Mutating a Minibinder Against a Corynebacterium Protein

The target is a DUF4265 domain-containing protein from Corynebacterium.

Target sequence: MQPTTTIVTRTPLPGVENEELAAHDLGGGHFVIASVPFLDTSINVGDIVECVKVGGQFHVNRKVVSGGAETVRILIQSPEPTDIPETLLAFGCRVEVGPGGMLGASISADAPSEGIREWLEGLQAQGIISLA

Starting binder: MSLKATVNIEKILDYLEGAEDPKWRRLGRMLREFYEEHDMDPEEREEFIGILLFVLLMVRKDQERERRRQ

A model of the two together, with the target as the first chain:
Amino acid sequence: MQPTTTIVTRTPLPGVENEELAAHDLGGGHFVIASVPFLDTSINVGDIVECVKVGGQFHVNRKVVSGGAETVRILIQSPEPTDIPETLLAFGCRVEVGPGGMLGASISADAPSEGIREWLEGLQAQGIISLA
Amino acid sequence: MSLKATVNIEKILDYLEGAEDPKWRRLGRMLREFYEEHDMDPEEREEFIGILLFVLLMVRKDQERERRRQ
């Protein structure tokens, strides 16, 4: 198991300052994003970012290379249990639980992203989830 | 709070209540009323913060679509 480093990214969301992410240290101030960014919509799992060290913490300065992944943020609104996380995992997505129980799914460049999004949009149309 | 972000609830609510789009203003007022009328325990407060964050993401997505159409 490869160890991770905590890095910090800023979001332009009002009332929200920083989001912490897990990342793999490549050396030279470069990191690979290793956890789902829930609030920073400009980066995705697998992207390579350049960081600068501020006050003992690495802060994202810029994205250097896109890994080609997409991120979806899902709020389940059904009062009944769903198999949505399990289905996303079966599609090969990384799935994480974030603030307030929001699901974050990373859809890699190799995954059937159009089919996954179409399925999720159908669930939203049924009132089962909301997508952001 | 185990959130990986620093959150100011009042600033979020102020932002929503001042949004240009009337639907976000209405939602902001409803959320502020809920916030002011309920004595939330820490778990309920974290859930509420998650809802606020999700709404902010929806507003940002809505604004991105608006910019692309102009």
């Amino acid at each position: 198991m490869q160890p991770t480093t905590t890095i910090v990214t800023r979001t332009p969301l009002p009332g929200v300052e920083n989001e912490e992410l897990a990342a793999h240290d490549l050396g030279g101030g470069h990191f690979v994003i290793a956890s789902v960014p829930f609030l920073d919509t400009s980066i995705n799992v697998g992207d390579i970012v350049e960081c600068v060290k501020v006050g003992g913490q690495f802060h994202v300065n810029r994205k250097v290379v896109s890994g080609g992944a997409e991120t979806v943020r899902i709020l389940i609104q059904s009062p009944e249990p769903t198999d949505i996380p399990e289905t996303l995992l079966a599609f090969g997505c990384r799935v994480e639980v974030g603030p307030g129980g929001m699901l974050g799914a990373s859809i890699s460049a190799d995954a059937p992203s159009e089919g996954i999004r179409e399925w999720l949009e159908g669930l939203q149309a049924q009132g089962i989830i909301s997508l952001a | 709070m185990s959130l990986k972000a620093t959150v100011n609830i009042e600033k979020i609510l102020d932002y929503l209540e001042g949004a240009e789009d009337p639907k976000w203003r209405r939602l902001g007022r409803m959320l502020r009323e809920f916030y002011e009328e309920h004595d939330m325990d820490p778990e309920e407060r974290e859930e509420f913060i998650g809802i606020l964050l999700f709404v902010l993401l929806m507003v940002r997505k809505d604004q991105e679509r608006e910019r692309r159409r102009q």

All structures and outcomes here are computed predictions, untested by experiment.

1. Can changing the binder's alanine 5 to leucine and threonine 6 to methionine improve predicted binding? Result: No, it ties, and the starting binder remains the working design. On the binder's strand, Leu5 finds no steady partner, and positions 4 and 6 lose their backbone hydrogen bonds to target Glu20 and Glu17, apparently at little cost.

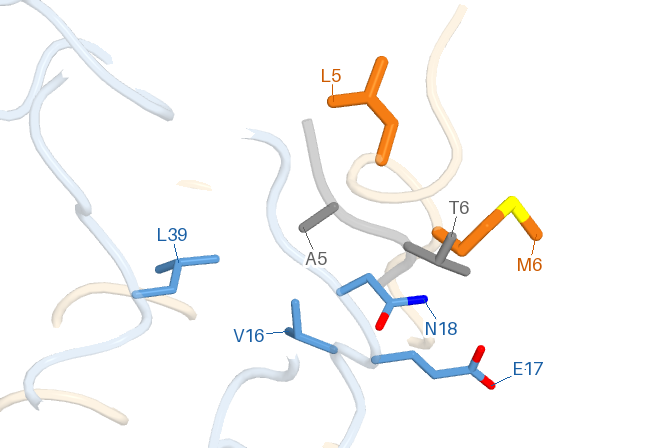
Positions 5 and 6 near target Val16, Glu17 and Asn18, with old side chains gray, new ones orange and target residues blue. Dashes in these pictures mark polar contacts in a single prediction; only those that persist from model to model count as bonds in the text.

2. Up, down or flat: where does predicted binding go with lysine 4 to tyrosine, phenylalanine 54 to tyrosine and leucine 57 to lysine? Result: Far down. The binder cannot be placed reliably. Its Leu57, in the third helix, lay against target Leu39 and Met102, so a charge in that greasy spot is one plausible cause.

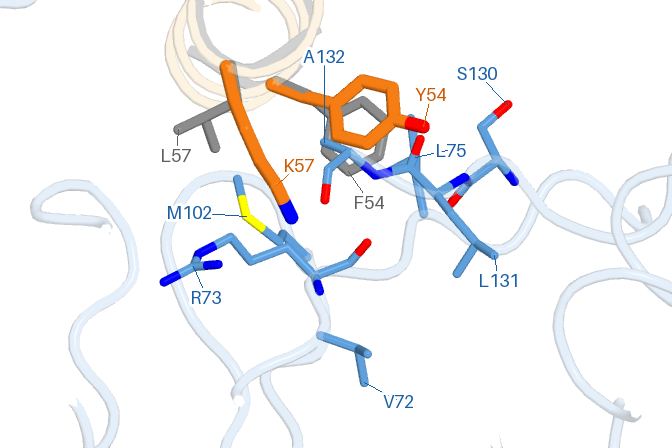
Tyr54 and Lys57, overlaid on the earlier pose, near target Arg73, Leu75 and Met102.

3. Would you call lysine 11 to serine, leucine 53 to isoleucine and phenylalanine 54 to methionine a gain or a loss? Result: A predicted loss. Met54 misses target Arg73 and Ile74, which the ring reached, and Ser11 only grazes target Gly15. New contacts, including Ile53 with target Met102, seem not to compensate.

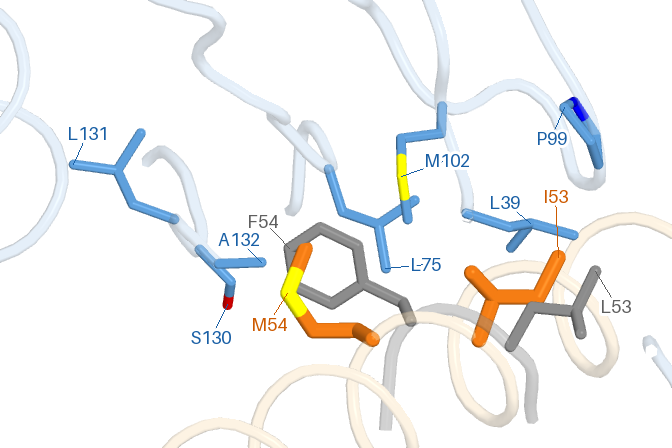
Ile53 and Met54 among target Leu39, Leu75, Pro99 and Met102.

4. Gain, loss or no change from isoleucine 12 to valine and glutamate 47 to lysine? Result: No predicted change, so neither is kept. In the first helix, the smaller Val12 still rests on target Gly15. Position 47 only brushes target Gly100 with either charge, which may explain its tolerance.

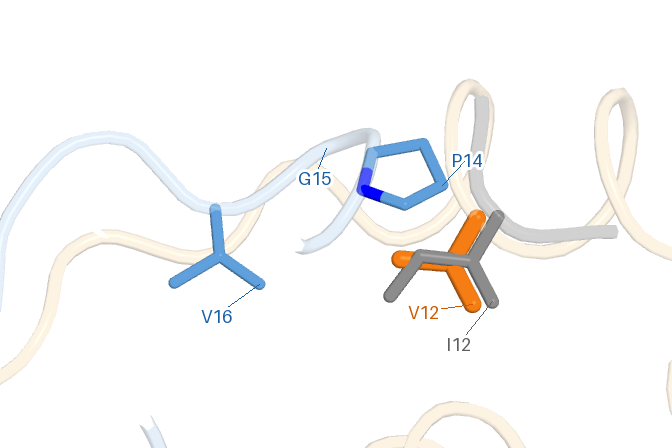
Val12 beside target Pro14, Gly15 and Val16.

5. Do leucine 3 to alanine, valine 7 to glutamate and lysine 61 to leucine make a better binder? Result: No, a far worse one is predicted. Leu61 adds a contact with target Thr41, but Ala3 lets go of target Pro99, and Glu7 has no steady partner. Backbone bonds to target Gly15, Glu17 and Glu20 all vanish, suggesting that the binder's strand comes unpaired.

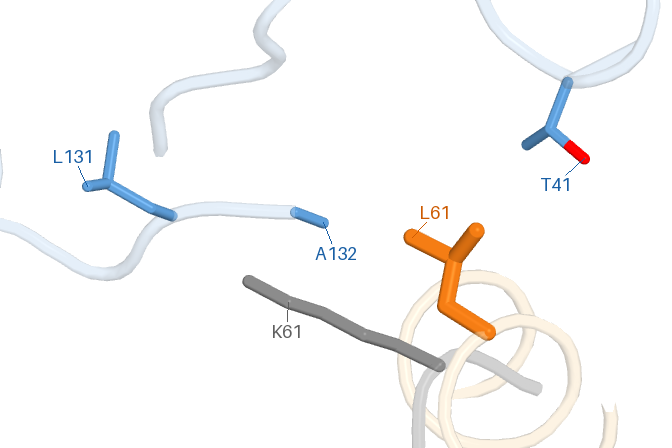
Leu61 near target Thr41, Leu131 and Ala132.

6. Could leucine 53 to methionine and phenylalanine 54 to methionine boost affinity? Result: No, predicted affinity falls sharply. Met53 still meets target Leu39 and Pro99, but Met54 retains only target Leu75 and Ala132. A flexible chain probably fills this pocket less well than a flat ring, though either mutation may contribute.

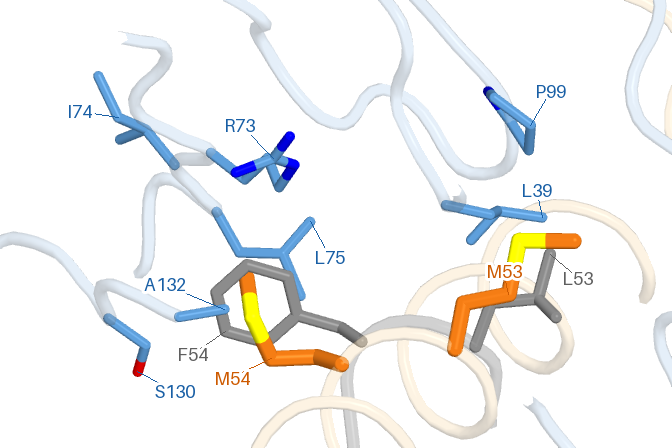
Met53 and Met54 near target Leu39, Leu75, Pro99 and Ala132.

7. Can a variant with tyrosine 15 to histidine and arginine 60 to tyrosine out-bind the working design? Result: Yes, it is predicted to, and both mutations are carried forward. His15 keeps the contact with target Pro14. In the third helix, Tyr60 still covers target Pro12 and Leu13, and lies against Thr41 where arginine made a hydrogen bond. Binder Leu57 now also reaches target Leu13 and Arg73. A ring may suit this largely nonpolar patch, but neither mutation is tested alone.

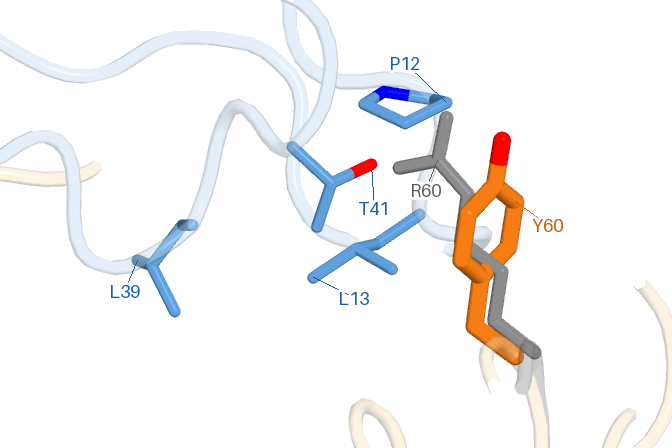
Tyr60 beside target Pro12, Leu13, Leu39 and Thr41.

8. Is binding up, down or flat with leucine 3 to phenylalanine, isoleucine 12 to valine and phenylalanine 54 to aspartate? Result: Far down, by prediction. Phe3 touches more of the target and Val12 keeps its contact, but Asp54 holds only target Leu75 and Met102. Placing a short, charged side chain between those hydrophobic residues is probably costly.

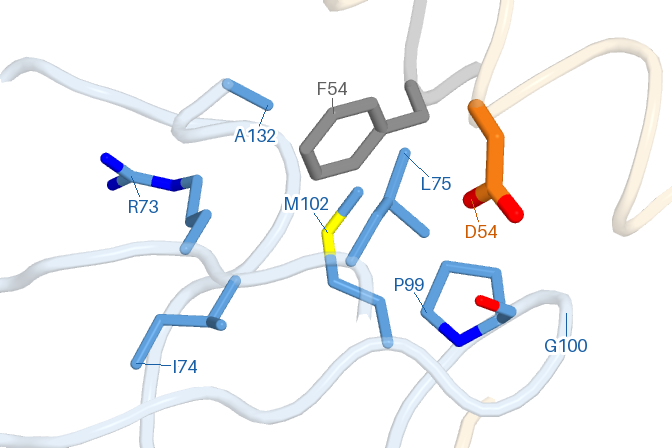
Asp54 near target Arg73, Leu75 and Met102.

9. In your view, are leucine 56 to tyrosine and leucine 57 to tyrosine a gain or a loss? Result: A large predicted loss, with no dependable binding arrangement. These third-helix leucines fitted against target residues including Leu13, Pro14 and Leu39, where two bulky rings may lack room.

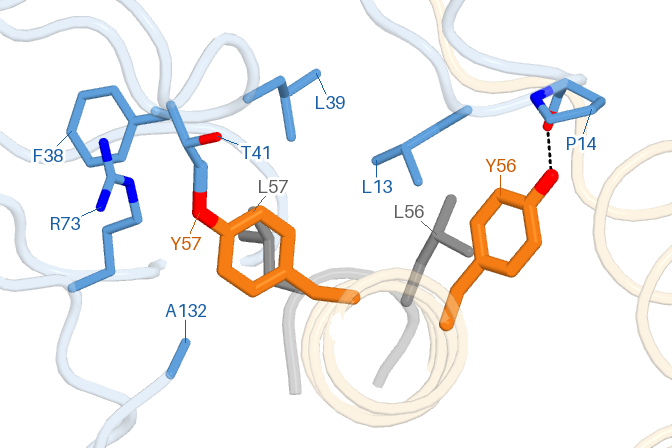
Tyr56 and Tyr57 with target Leu13, Pro14, Leu39 and Arg73.

10. Gain, loss or no change from leucine 3 to methionine and asparagine 8 to serine? Result: A loss in modelled binding. Both sit in binder loops. Ser8 preserves the backbone bond to target Gly15 but no longer nestles against it, while Met3 leaves target Pro99. Either lost contact could matter.

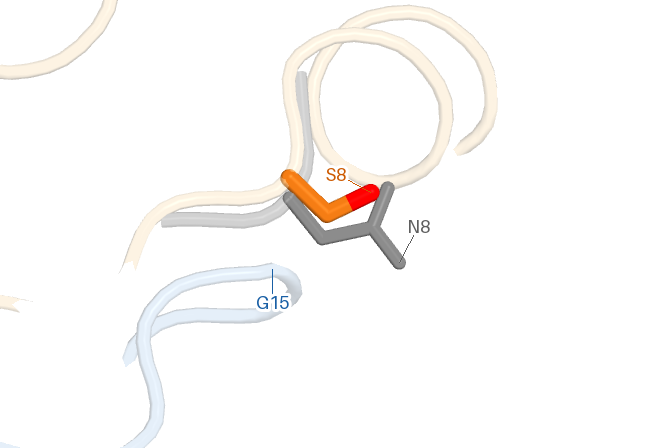
Ser8 beside target Gly15.

11. Do lysine 11 to asparagine and histidine 15 to methionine improve the binder? Result: No, it is predicted to be much worse. In the first helix, Asn11 only skims target Gly15, where lysine sat closely, and Met15 still meets target Pro14. These small differences do not explain so large a drop.

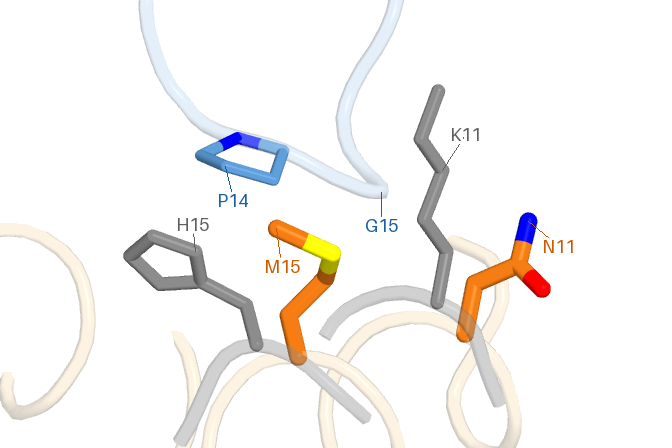
Asn11 and Met15 near target Pro14 and Gly15.

12. Could leucine 3 to isoleucine and phenylalanine 54 to tyrosine strengthen binding? Result: No, binding is expected to weaken. Tyr54 gains hydrogen bonds to target Ser130 but gives up packing against Arg73, Ile74 and Leu131, and Ile3 loses target Pro99. The new polar bonds apparently do not repay the lost packing.

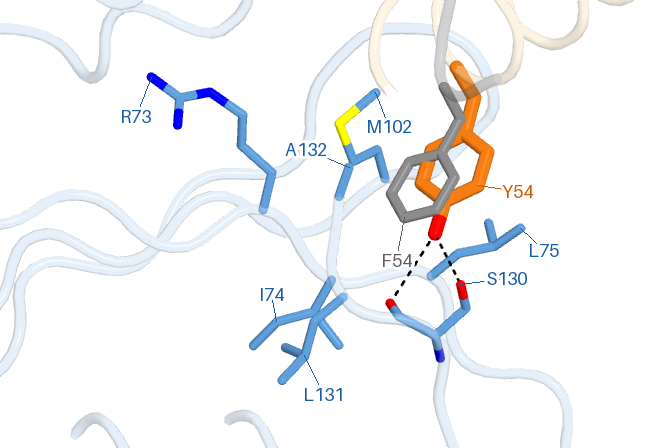
Tyr54 among target Leu75, Met102, Ser130 and Ala132.

13. Can methionine 1 to serine, asparagine 8 to aspartate and isoleucine 12 to serine beat the working design? Result: Yes, predicted binding improves, and all three are kept. Ser12 trades contact with target Gly15 for a hydrogen bond to the backbone of target Pro14. Asp8 maintains the hold on target Gly15, and position 1 still has no steady partner. Binder Leu53 gains target Val16, while binder Thr6 loses its backbone bonds to the target and Leu56 leaves target Pro14. A small hydroxyl side chain may suit this loop's backbone, though the credit cannot be divided.

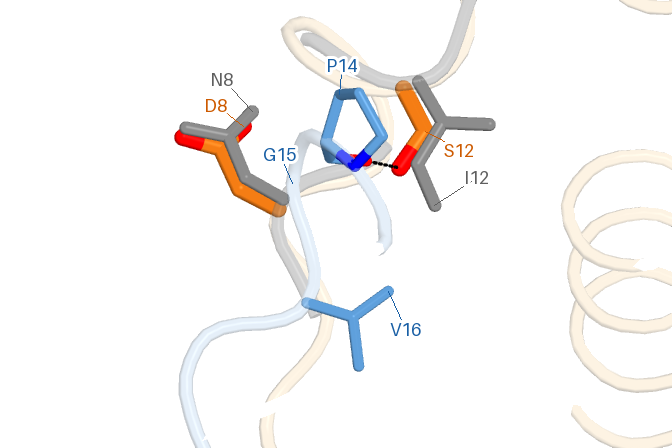
Asp8 and Ser12 beside target Pro14, Gly15 and Val16.

14. Up, down or flat for serine 12 to glycine, leucine 53 to histidine and phenylalanine 54 to leucine? Result: Predicted binding is far down, and no trustworthy complex emerges. Possible causes are the missing hydroxyl at 12, a polar histidine facing target Val16, Leu39 and Pro99, and the missing ring at 54.

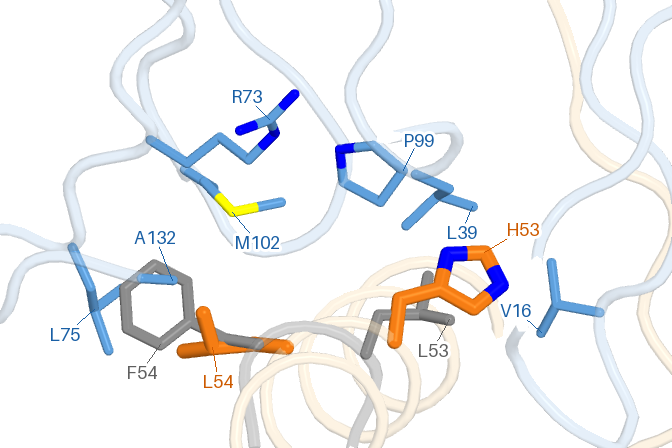
His53 and Leu54 with target Val16, Leu39, Leu75 and Pro99.

15. Would you judge valine 7 to tyrosine and leucine 56 to phenylalanine a gain or a loss? Result: A heavy predicted loss. Tyr7 adds target Gly15 to its contacts, and Phe56 shifts from target Leu13 to Pro14. Binder Lys4 loses its bond to target Glu20, and binder Leu53 and Leu57 each lose a contact, so the extra bulk may displace its neighbours.

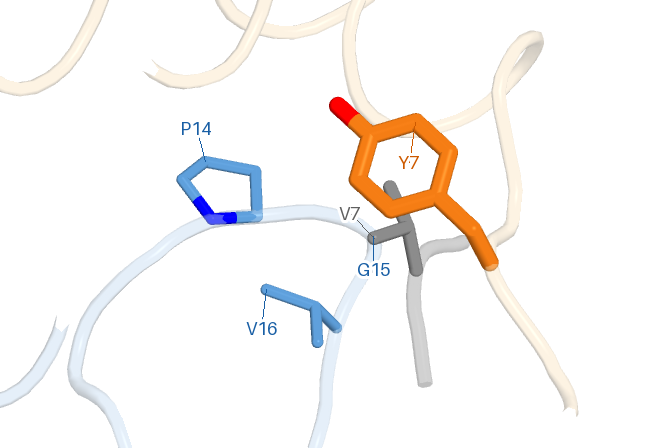
Tyr7 near target Pro14, Gly15 and Val16.

16. Gain, loss or no change from serine 12 to leucine, glutamate 46 to asparagine and leucine 53 to methionine? Result: A large loss in computed binding. Leu12 touches target Val16 but forfeits the bond to Pro14, and Asn46 stays peripheral. Met53 reaches target Leu13, while binder Leu57 loses target Leu13 and Arg73, and binder Lys4 its backbone bond. The larger side chains may unsettle the fit.

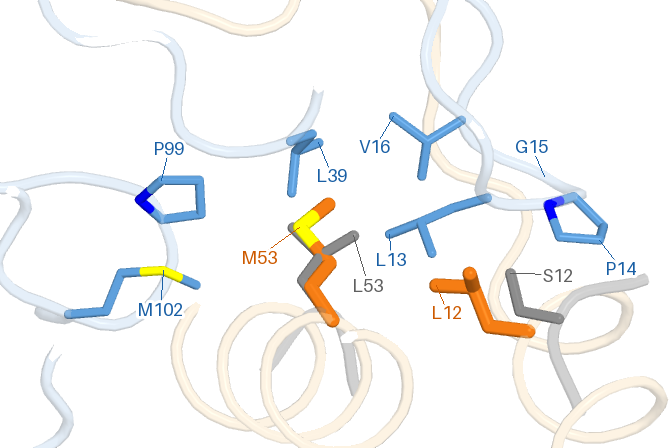
Leu12 and Met53 near target Leu13, Pro14, Val16 and Leu39.

The best design comes from round 13 and is predicted to bind far better than the start. It carries Ser1, Asp8, Ser12, His15 and Tyr60.

Final binder: SSLKATVDIEKSLDHLEGAEDPKWRRLGRMLREFYEEHDMDPEEREEFIGILLFVLLMVYKDQERERRRQ

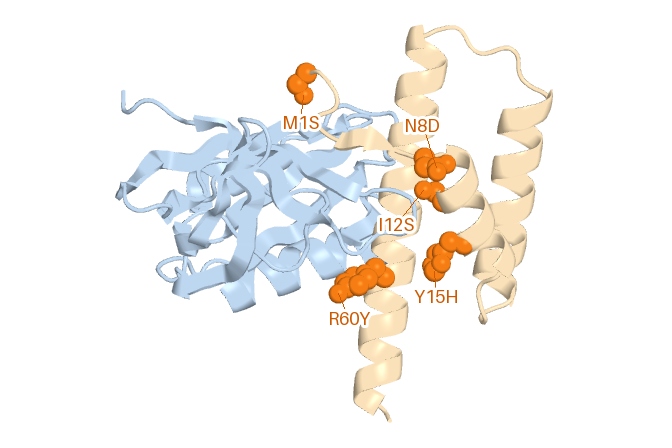
The final complex, target pale blue and binder pale orange, with side chains that differ from the start as orange spheres.

What, then, does this target want? The predictions favor a hydrophobic face on the binder's third helix: phenylalanine at 54 for the pocket around target Leu75, Met102 and Ala132, leucines at 53, 56 and 57, and tyrosine at 60 against target Pro12, Leu13 and Thr41. Along the target loop from Pro14 to Val16, they favor binder Val7, Asp8, Lys11, His15 and a small hydrogen-bonding residue at 12. They also favor keeping binder Leu3 on target Pro99, along with some backbone pairing around the strand.

They disfavor replacing Phe54, adding charge to the hydrophobic face, or swapping its leucines for rings. Since every round combines mutations, each preference for a single position remains an inference.